Biochemist: What surface of the target does this binder cover?

Structural biologist: A helical face of an RNA polymerase sigma factor, where aromatic and aliphatic side chains lie among charged ones. Every structure and effect on binding here is computed, not measured.

Biochemist: The target sequence is: MERQEPDGPDKDDDTTREAALRRRLRAGDRDAFAELYERHVRAVYSHALRLTGDWSTAEEVVSETFFAAWRTRERLTADGGSVKPWLLGIATHKAHNANRGLRRRLAFLARRPAPPPADDVADTAAARADDARRLAGVHAALRRLRRPDREVLALCVGEGLTPQQAAEALGVPVGTVRSRLSRARARLRALAEEDRDARHASRTHTRETDPATVLVALRLAEEHR

The starting binder is: QSEFVLFFLARILRRLRRLRRRRRRRRRDDDDDDDDDDDDDDDEYDDDLLRLYGSGGSSHSNSSSSTATFDEDYREYYDLVLLMLERQLR

A model of the two together, with the target as the first chain:
């Protein structure tokens, strides 16, 4: 398969294509929706995984996001560029709903023995399992933030949205996005200091919930200032 | 990339089949007190908007089933998922 040109210098062409996609989606063009899915399913999955920390739950979010996108396509505004903020806004909502259900399920399971193992399809994809493990580590760091701050960080740092695009996705003023990013950055810095101090005080500390995950999230947040 | 897209389409299709079977069972069993699982109040927001417009804001006090609107949405989306699968096989 022929590789496309490098992704950097064609950003203006992609924006024009995304704007045309917006108009076609509003018109109910089924091929436009297929293009939306093909272009964005990985971003939706990664975002969902950052917010839910569970690959099975993230798959549910992906499914529900695109179903909701189809049903609400006529509400997409006629002007604007990329549809990615709109789509990730839906994914953010669905991830929140899925986390509520997950919390109820985990509380139920805590009172009973573990259920029999499900036939989890994600476990059969080794490369996806490595990506999911890495993203689950990012989720562990993100869940130490307040939900609004976590969501803005995931949108801006995780998926590269500008603060204006994140404001569009979440339906909040851009000043609110900027203050949430600032709080998220400060919180992650404080957590990195705590983890460093805890490691210094502990000689047998295990690494799985360790500062590397927090530092990765912090570096991503700083790059997106 | 194609493999990632195809994988998630298959998972979406599997989920749609499960949801449709569950809705068919609920319709057939009026007195079903099944406390199972599908209690997503937030998804109800989108469905509420469809019900309002589909029923004309009706004082219709029936047994809370806008089955035609859901069945049309599921069928339309199911066919769309099949179209997307066909595109991947081209």
């Amino acid at each position: 398969m022929e590789r496309q040109e490098p992704d950097g210098p064609d950003k203006d062409d992609d924006t024009t294509r995304e704007a045309a996609l917006r108009r076609r989606l509003r018109a109910g063009d089924r091929d436009a929706f297929a293009e939306l899915y093909e272009r964005h399913v990985r971003a939706v999955y990664s975002h969902a995984l950052r917010l839910t920390g569970d690959w099975s739950t993230a798959e549910e979010v992906v499914s529900e996001t695109f179903f909701a996108a189809w049903r609400t396509r006529e509400r997409l505004t006629a002007d604007g560029g990329s549809v990615k903020p709109w789509l990730l806004g839906i994914a953010t909502h669905k991830a929140h709903n899925a986390n509520r259900g997950l919390r109820r399920r985990l509380a139920f399971l805590a009172r009973r023995p573990a259920p029999p193992p499900a036939d989890d399809v994600a476990d059969t994809a080794a490369a996806r399992a490595d990506d999911a493990r890495r993203l689950a580590g990012v989720h562990a760091a993100l869940r130490r933030l307040r939900r609004p701050d976590r969501e803005v960080l995931a949108l801006c740092v995780g998926e590269g949205l500008t603060p204006q695009q994140a404001a569009e996705a979440l339906g909040v003023p851009v000043g609110t996005v900027r203050s949430r990013l600032s709080r998220a950055r400060a919180r992650l810095r404080a957590l990195a200091e705590e983890d460093r101090d805890a490691r210094h005080a502990s000689r047998t500390h295990t690494r799985e919930t360790d500062p590397a995950t927090v530092l990765v999230a912090l570096r991503l947040a700083e790059e997106h200032r | 990339q194609s493999e990632f897209v195809l994988f998630f389409l298959a998972r979406i299709l599997r989920r749609l089949r499960r949801l449709r079977r569950r809705r068919r069972r609920r319709r057939r069993d009026d007195d079903d007190d099944d406390d199972d699982d599908d209690d997503d109040d937030d998804d109800e927001y989108d469905d509420d908007l469809l019900r309002l417009y589909g029923s004309g804001g009706s004082s219709h006090s029936n047994s809370s089933s806008s089955t035609a609107t859901f069945d049309e949405d599921y069928r339309e989306y199911y066919d769309l998922v099949l179209l997307m699968l066909e595109r991947q096989l081209r």

Could R22K cost the binder some of its grip?

Structural biologist: No, the predicted grip stays about as before. Neither arginine nor lysine at this spot in the binder's first helix makes a lasting target contact, and the charge is preserved. The starting design remains the parent.

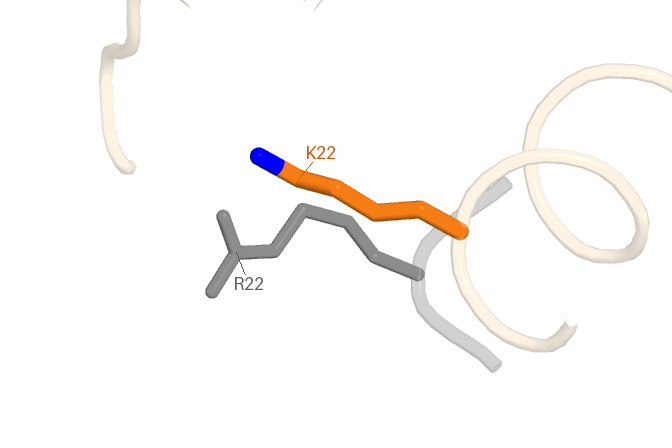
R22K, with no target residue near enough to draw; close-ups show old side chains in gray, new ones in orange and target residues in blue. The close-ups each come from a single predicted structure, whose polar contacts are dashed; the description keeps to bonds found in a majority of the models.

Biochemist: Should D40A be avoided?

Structural biologist: Not necessarily; it's predicted to be neutral. Asp40, in the binder's second helix, lies near the like charges of the target's Glu60 and Glu64, while alanine makes no steady contact. Removing that apparent repulsion brings no clear benefit, so Asp40 stays.

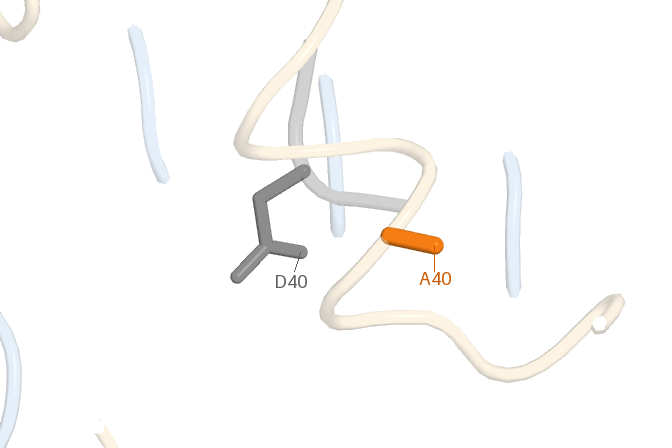
D40A, with the parent laid onto the new pose and no target residue near enough to draw.

Biochemist: Is binding better after M84K, or not?

Structural biologist: Not. It's predicted to be far worse. Met84, in the binder's third helix, rests against the target's Phe33, Ala34 and Tyr37. With lysine the binder can't be placed reliably, probably because this hydrophobic patch tolerates a charge poorly.

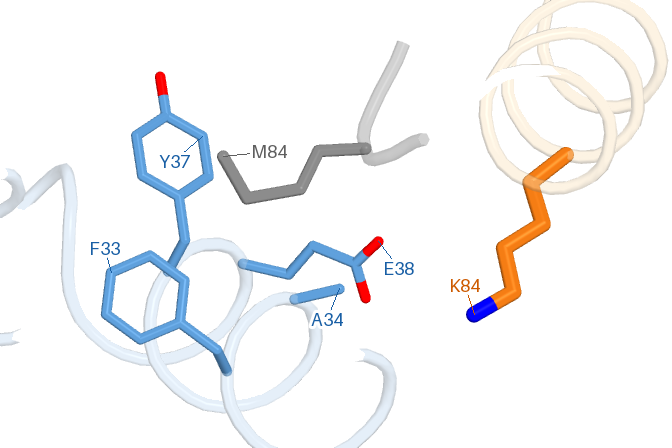
M84K laid onto the parent's pose, with the target's Phe33, Ala34, Tyr37 and Glu38.

Biochemist: Could I12Q loosen the binder's hold?

Structural biologist: No, the modelled hold tightens greatly. Ile12, in the first helix, touches the target's Tyr37 and Ser63. Glutamine keeps the Ser63 contact and hydrogen-bonds to that residue's backbone, which isoleucine's side chain cannot do. Backbone hydrogen bonding to Tyr37 also moves from the binder's Val5 and Leu9 to its Phe8. The new polar anchor may seat the helix better. This variant becomes the parent.

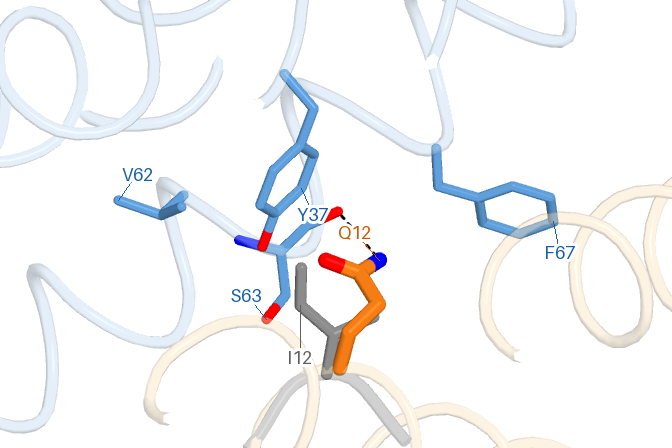
I12Q, with the target's Tyr37, Val62, Ser63 and Phe67.

Biochemist: Should we steer clear of Q1S?

Structural biologist: Not necessarily; expected binding hardly moves. Neither side chain engages the target steadily from the loop at the binder's tip, and Gln1 stays.

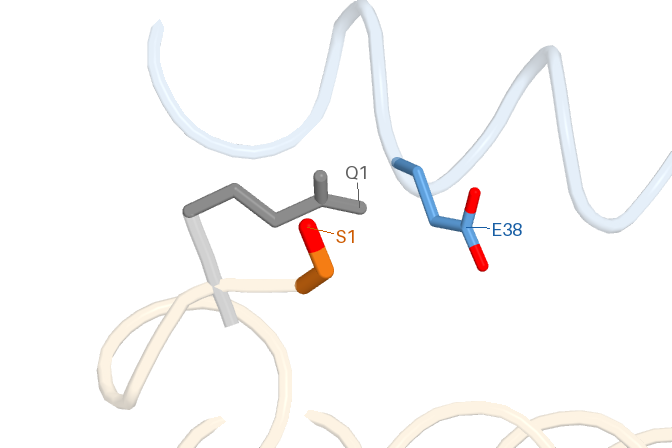
Q1S, with the target's Glu38.

Biochemist: Does Y77W improve binding, or not?

Structural biologist: No, predicted binding is worse. Tyr77, in the third helix, sits among the target's Phe33, Phe66, Phe67 and Trp70. Tryptophan meets the same rings, but the binder's Met84 loses Phe33. The bulkier side chain may disturb the fit, despite new contacts from the binder's Gln12 to the target's Ser63 and from its Tyr74 to Phe67.

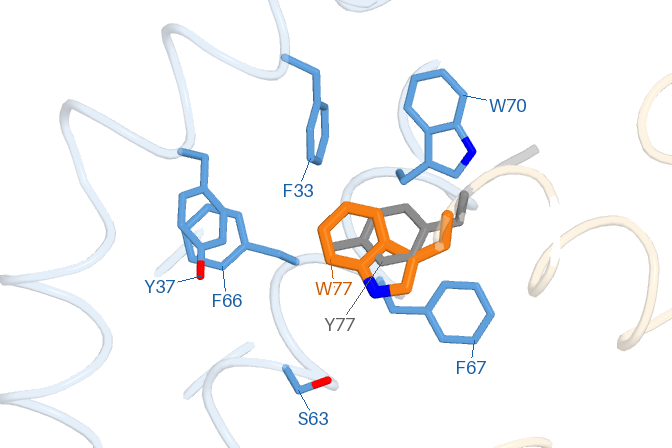
Y77W, with the target's Phe33, Tyr37, Ser63, Phe66, Phe67 and Trp70.

Biochemist: Could Y77L cost the binder some grip?

Structural biologist: Yes, the predicted grip loosens sharply, and no dependable binding arrangement emerges. Leucine is hydrophobic, but it probably lacks the reach and flat face that tyrosine offers the target's aromatic cluster.

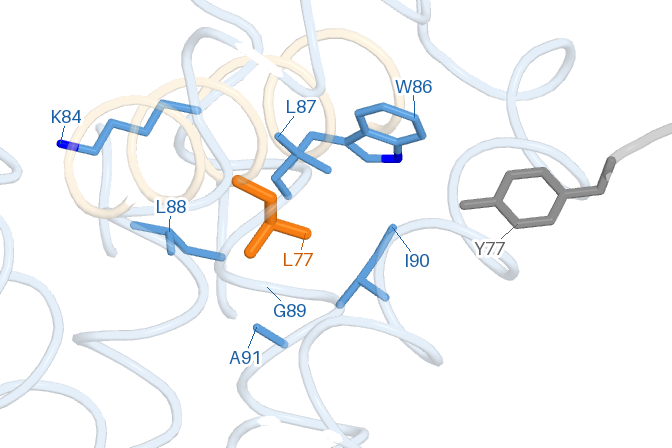
Y77L laid onto the parent's pose, with the target's Lys84, Trp86, Leu87 and neighbouring residues.

Biochemist: Is D48E a change to avoid?

Structural biologist: Not necessarily; it's computed to be neutral. Asp48, in the second helix, touches the target's His93. The longer glutamate loses that contact, while the binder's Arg18 gains a salt bridge to the target's Glu60. The parent stands.

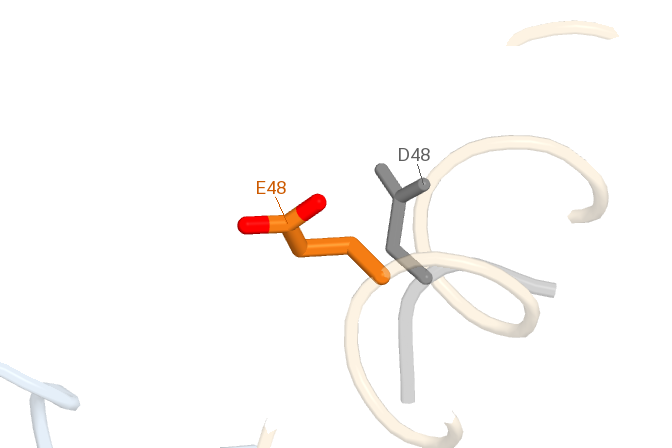
D48E, with the parent laid onto the new pose and no target residue near enough to draw.

Biochemist: Is binding better after Y77F?

Structural biologist: Better, yes, in the prediction. Phenylalanine keeps tyrosine's contacts with the target's Phe33, Phe66, Phe67 and Trp70, so the contacts alone don't explain it. Given the tryptophan and leucine results, I infer that the site favors a single ring, ideally without a hydroxyl to bury. This is the new parent.

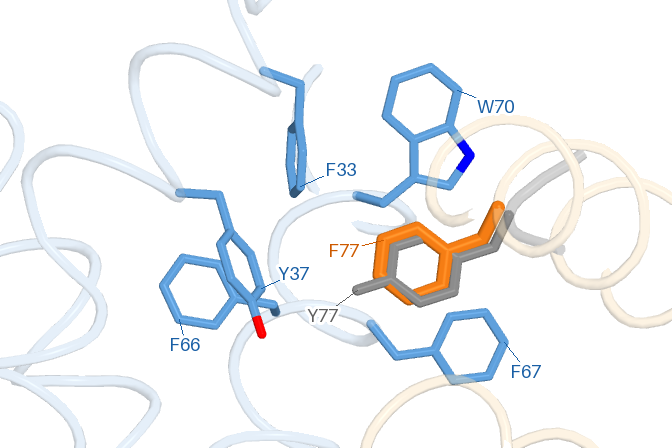
Y77F, with the target's Phe33, Tyr37, Phe66, Phe67 and Trp70.

Biochemist: Could R87V weaken the grip?

Structural biologist: Yes, the modelled grip is far weaker. Arg87, in the third helix, forms salt bridges with the target's Asp31 and Glu38 and leans on Ala34. Short, uncharged valine cannot make those bridges, which may be why the binder's position becomes uncertain.

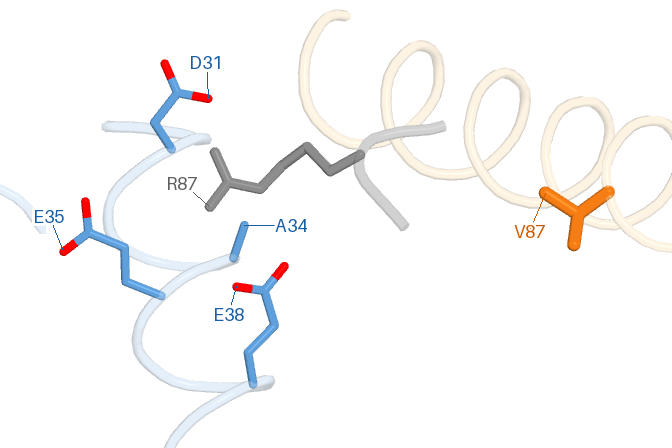
R87V laid onto the parent's pose, with the target's Asp31, Ala34, Glu35 and Glu38.

Biochemist: Should F8L be avoided?

Structural biologist: Yes, predicted binding drops steeply. Phe8, in the first helix, nestles against the target's Val41, Tyr45, Glu59 and Val62, with a backbone hydrogen bond to Tyr37. Leucine retains only Tyr45. The binder shifts, and its Phe4, Val5 and Met84 lose the target's Val41, Glu38 and Phe33, respectively. The ring seems to brace the wider interface.

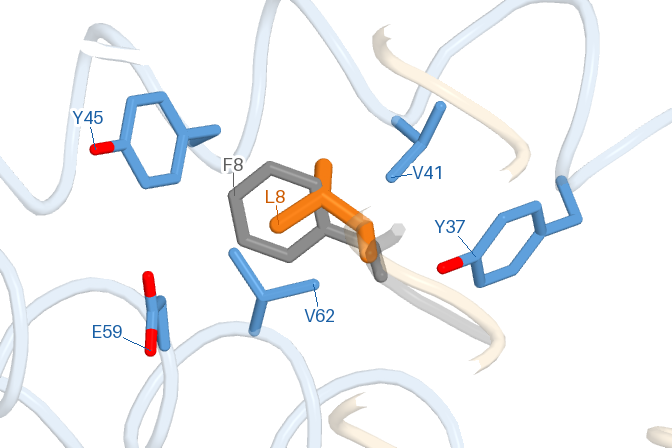
F8L, with the target's Tyr37, Val41, Tyr45, Glu59 and Val62.

Biochemist: Is binding better with S55N, or not?

Structural biologist: Not better; essentially unchanged in the model. Neither small polar residue contacts the target steadily from this part of the second helix. A salt bridge appears between the binder's Asp46 and the target's Arg71, to no evident advantage, so Ser55 stays.

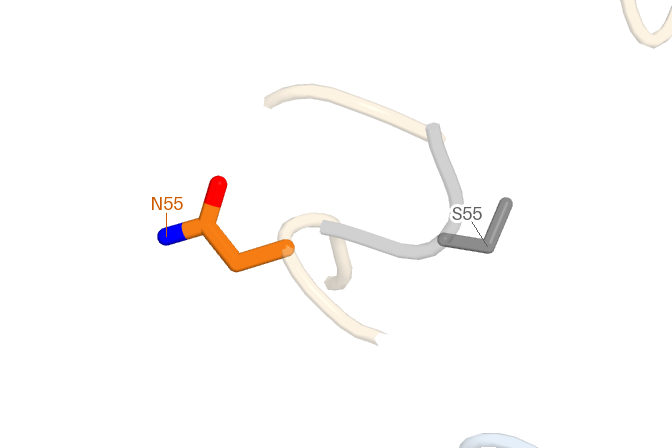
S55N, with the parent laid onto the new pose and no target residue near enough to draw.

Biochemist: Could R15Y cost some of the binder's hold?

Structural biologist: No, the predicted hold tightens. In the parent, Arg15 of the first helix lies against the target's Glu60 and Ser63. Tyrosine contacts Ser63, Glu64 and Phe67 instead, and the binder's Phe8 gains side-chain contact with the target's Tyr37. Reaching the aromatic cluster plausibly outweighs losing a positive charge near glutamates. This variant becomes the parent.

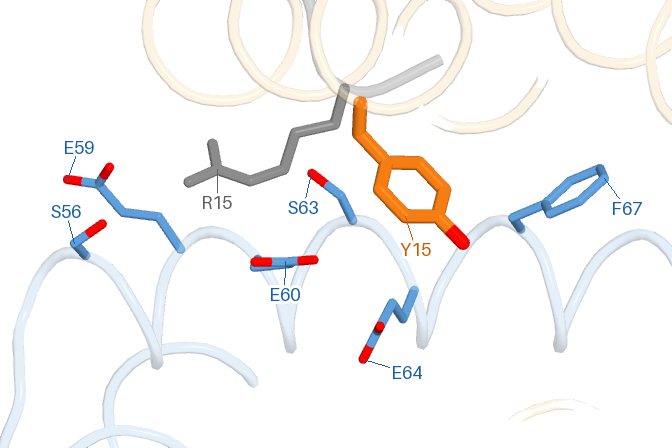
R15Y, with the target's Glu60, Ser63, Glu64, Phe67 and neighbouring residues.

Biochemist: Should Y45F in the binder be avoided?

Structural biologist: Not necessarily; it's predicted to be neutral. Without its hydroxyl, this second-helix ring trades the target's His93 and Asn97 for Ala68, Arg71 and Lys94, while the binder's Phe8 stops resting against Tyr37. Neither arrangement seems preferred, and the tyrosine stays.

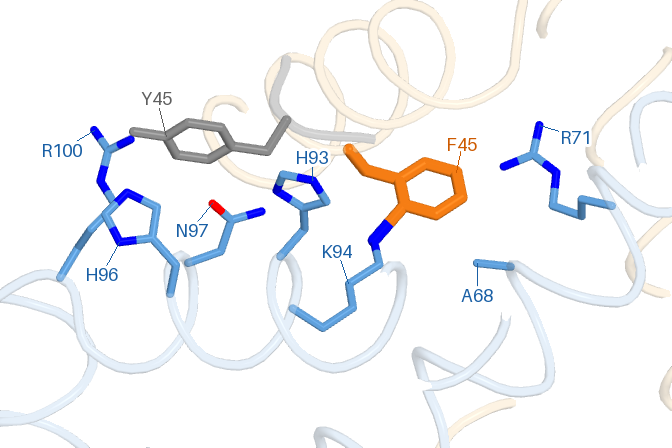
Y45F, with the target's Ala68, Arg71, His93, Lys94, Asn97 and neighbouring residues.

Biochemist: Is binding better after F7R, or not?

Structural biologist: Not better; the computed result is about the same. Phe7, in the first helix, touches the target's Glu59, whereas arginine sits near the like-charged target Arg128. The binder's Phe8 again loses its ring contact with Tyr37, but its Arg11 settles against Glu59, perhaps compensating. The change isn't kept.

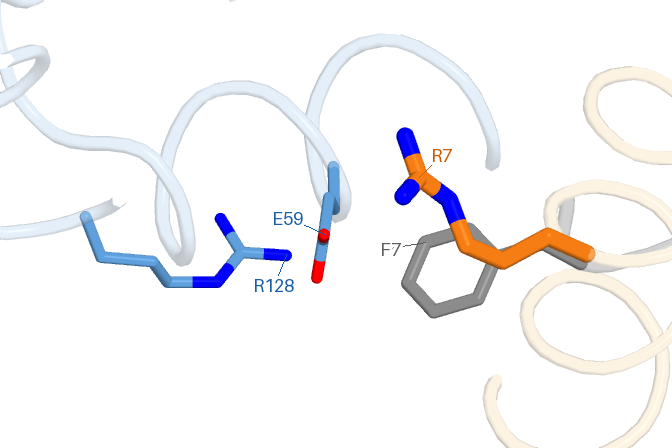
F7R, with the target's Glu59 and Arg128.

Biochemist: Which design comes out best overall?

Structural biologist: The one carrying I12Q/R15Y/Y77F, with a confidently modelled interface and far better predicted binding than the start.

Its sequence is: QSEFVLFFLARQLRYLRRLRRRRRRRRRDDDDDDDDDDDDDDDEYDDDLLRLYGSGGSSHSNSSSSTATFDEDYREFYDLVLLMLERQLR

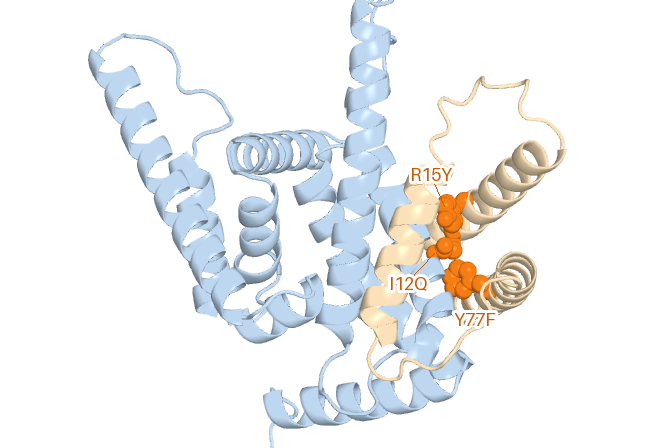
The final complex, with the target pale blue, the binder pale orange and the changed side chains as orange spheres.

Biochemist: So what does this target want from a binder?

Structural biologist: The predictions favor an interface carried by the first and third helices. In the first, they favor Phe8 against the target's Val41, Tyr45 and Val62, Gln12 hydrogen-bonding to the Ser63 backbone, and Tyr15 reaching Phe67. In the third, they favor Phe77 in the aromatic cluster, hydrophobic Met84 against Phe33, Ala34 and Tyr37, and Arg87 bridging Asp31 and Glu38.

The changes tried at binder positions 1, 7, 22, 40, 45, 48 and 55 matter little. The predictions argue against replacing the ring at 8 or 77 with leucine, enlarging 77 to tryptophan, putting lysine's charge at 84, or giving up the salt bridges at 87.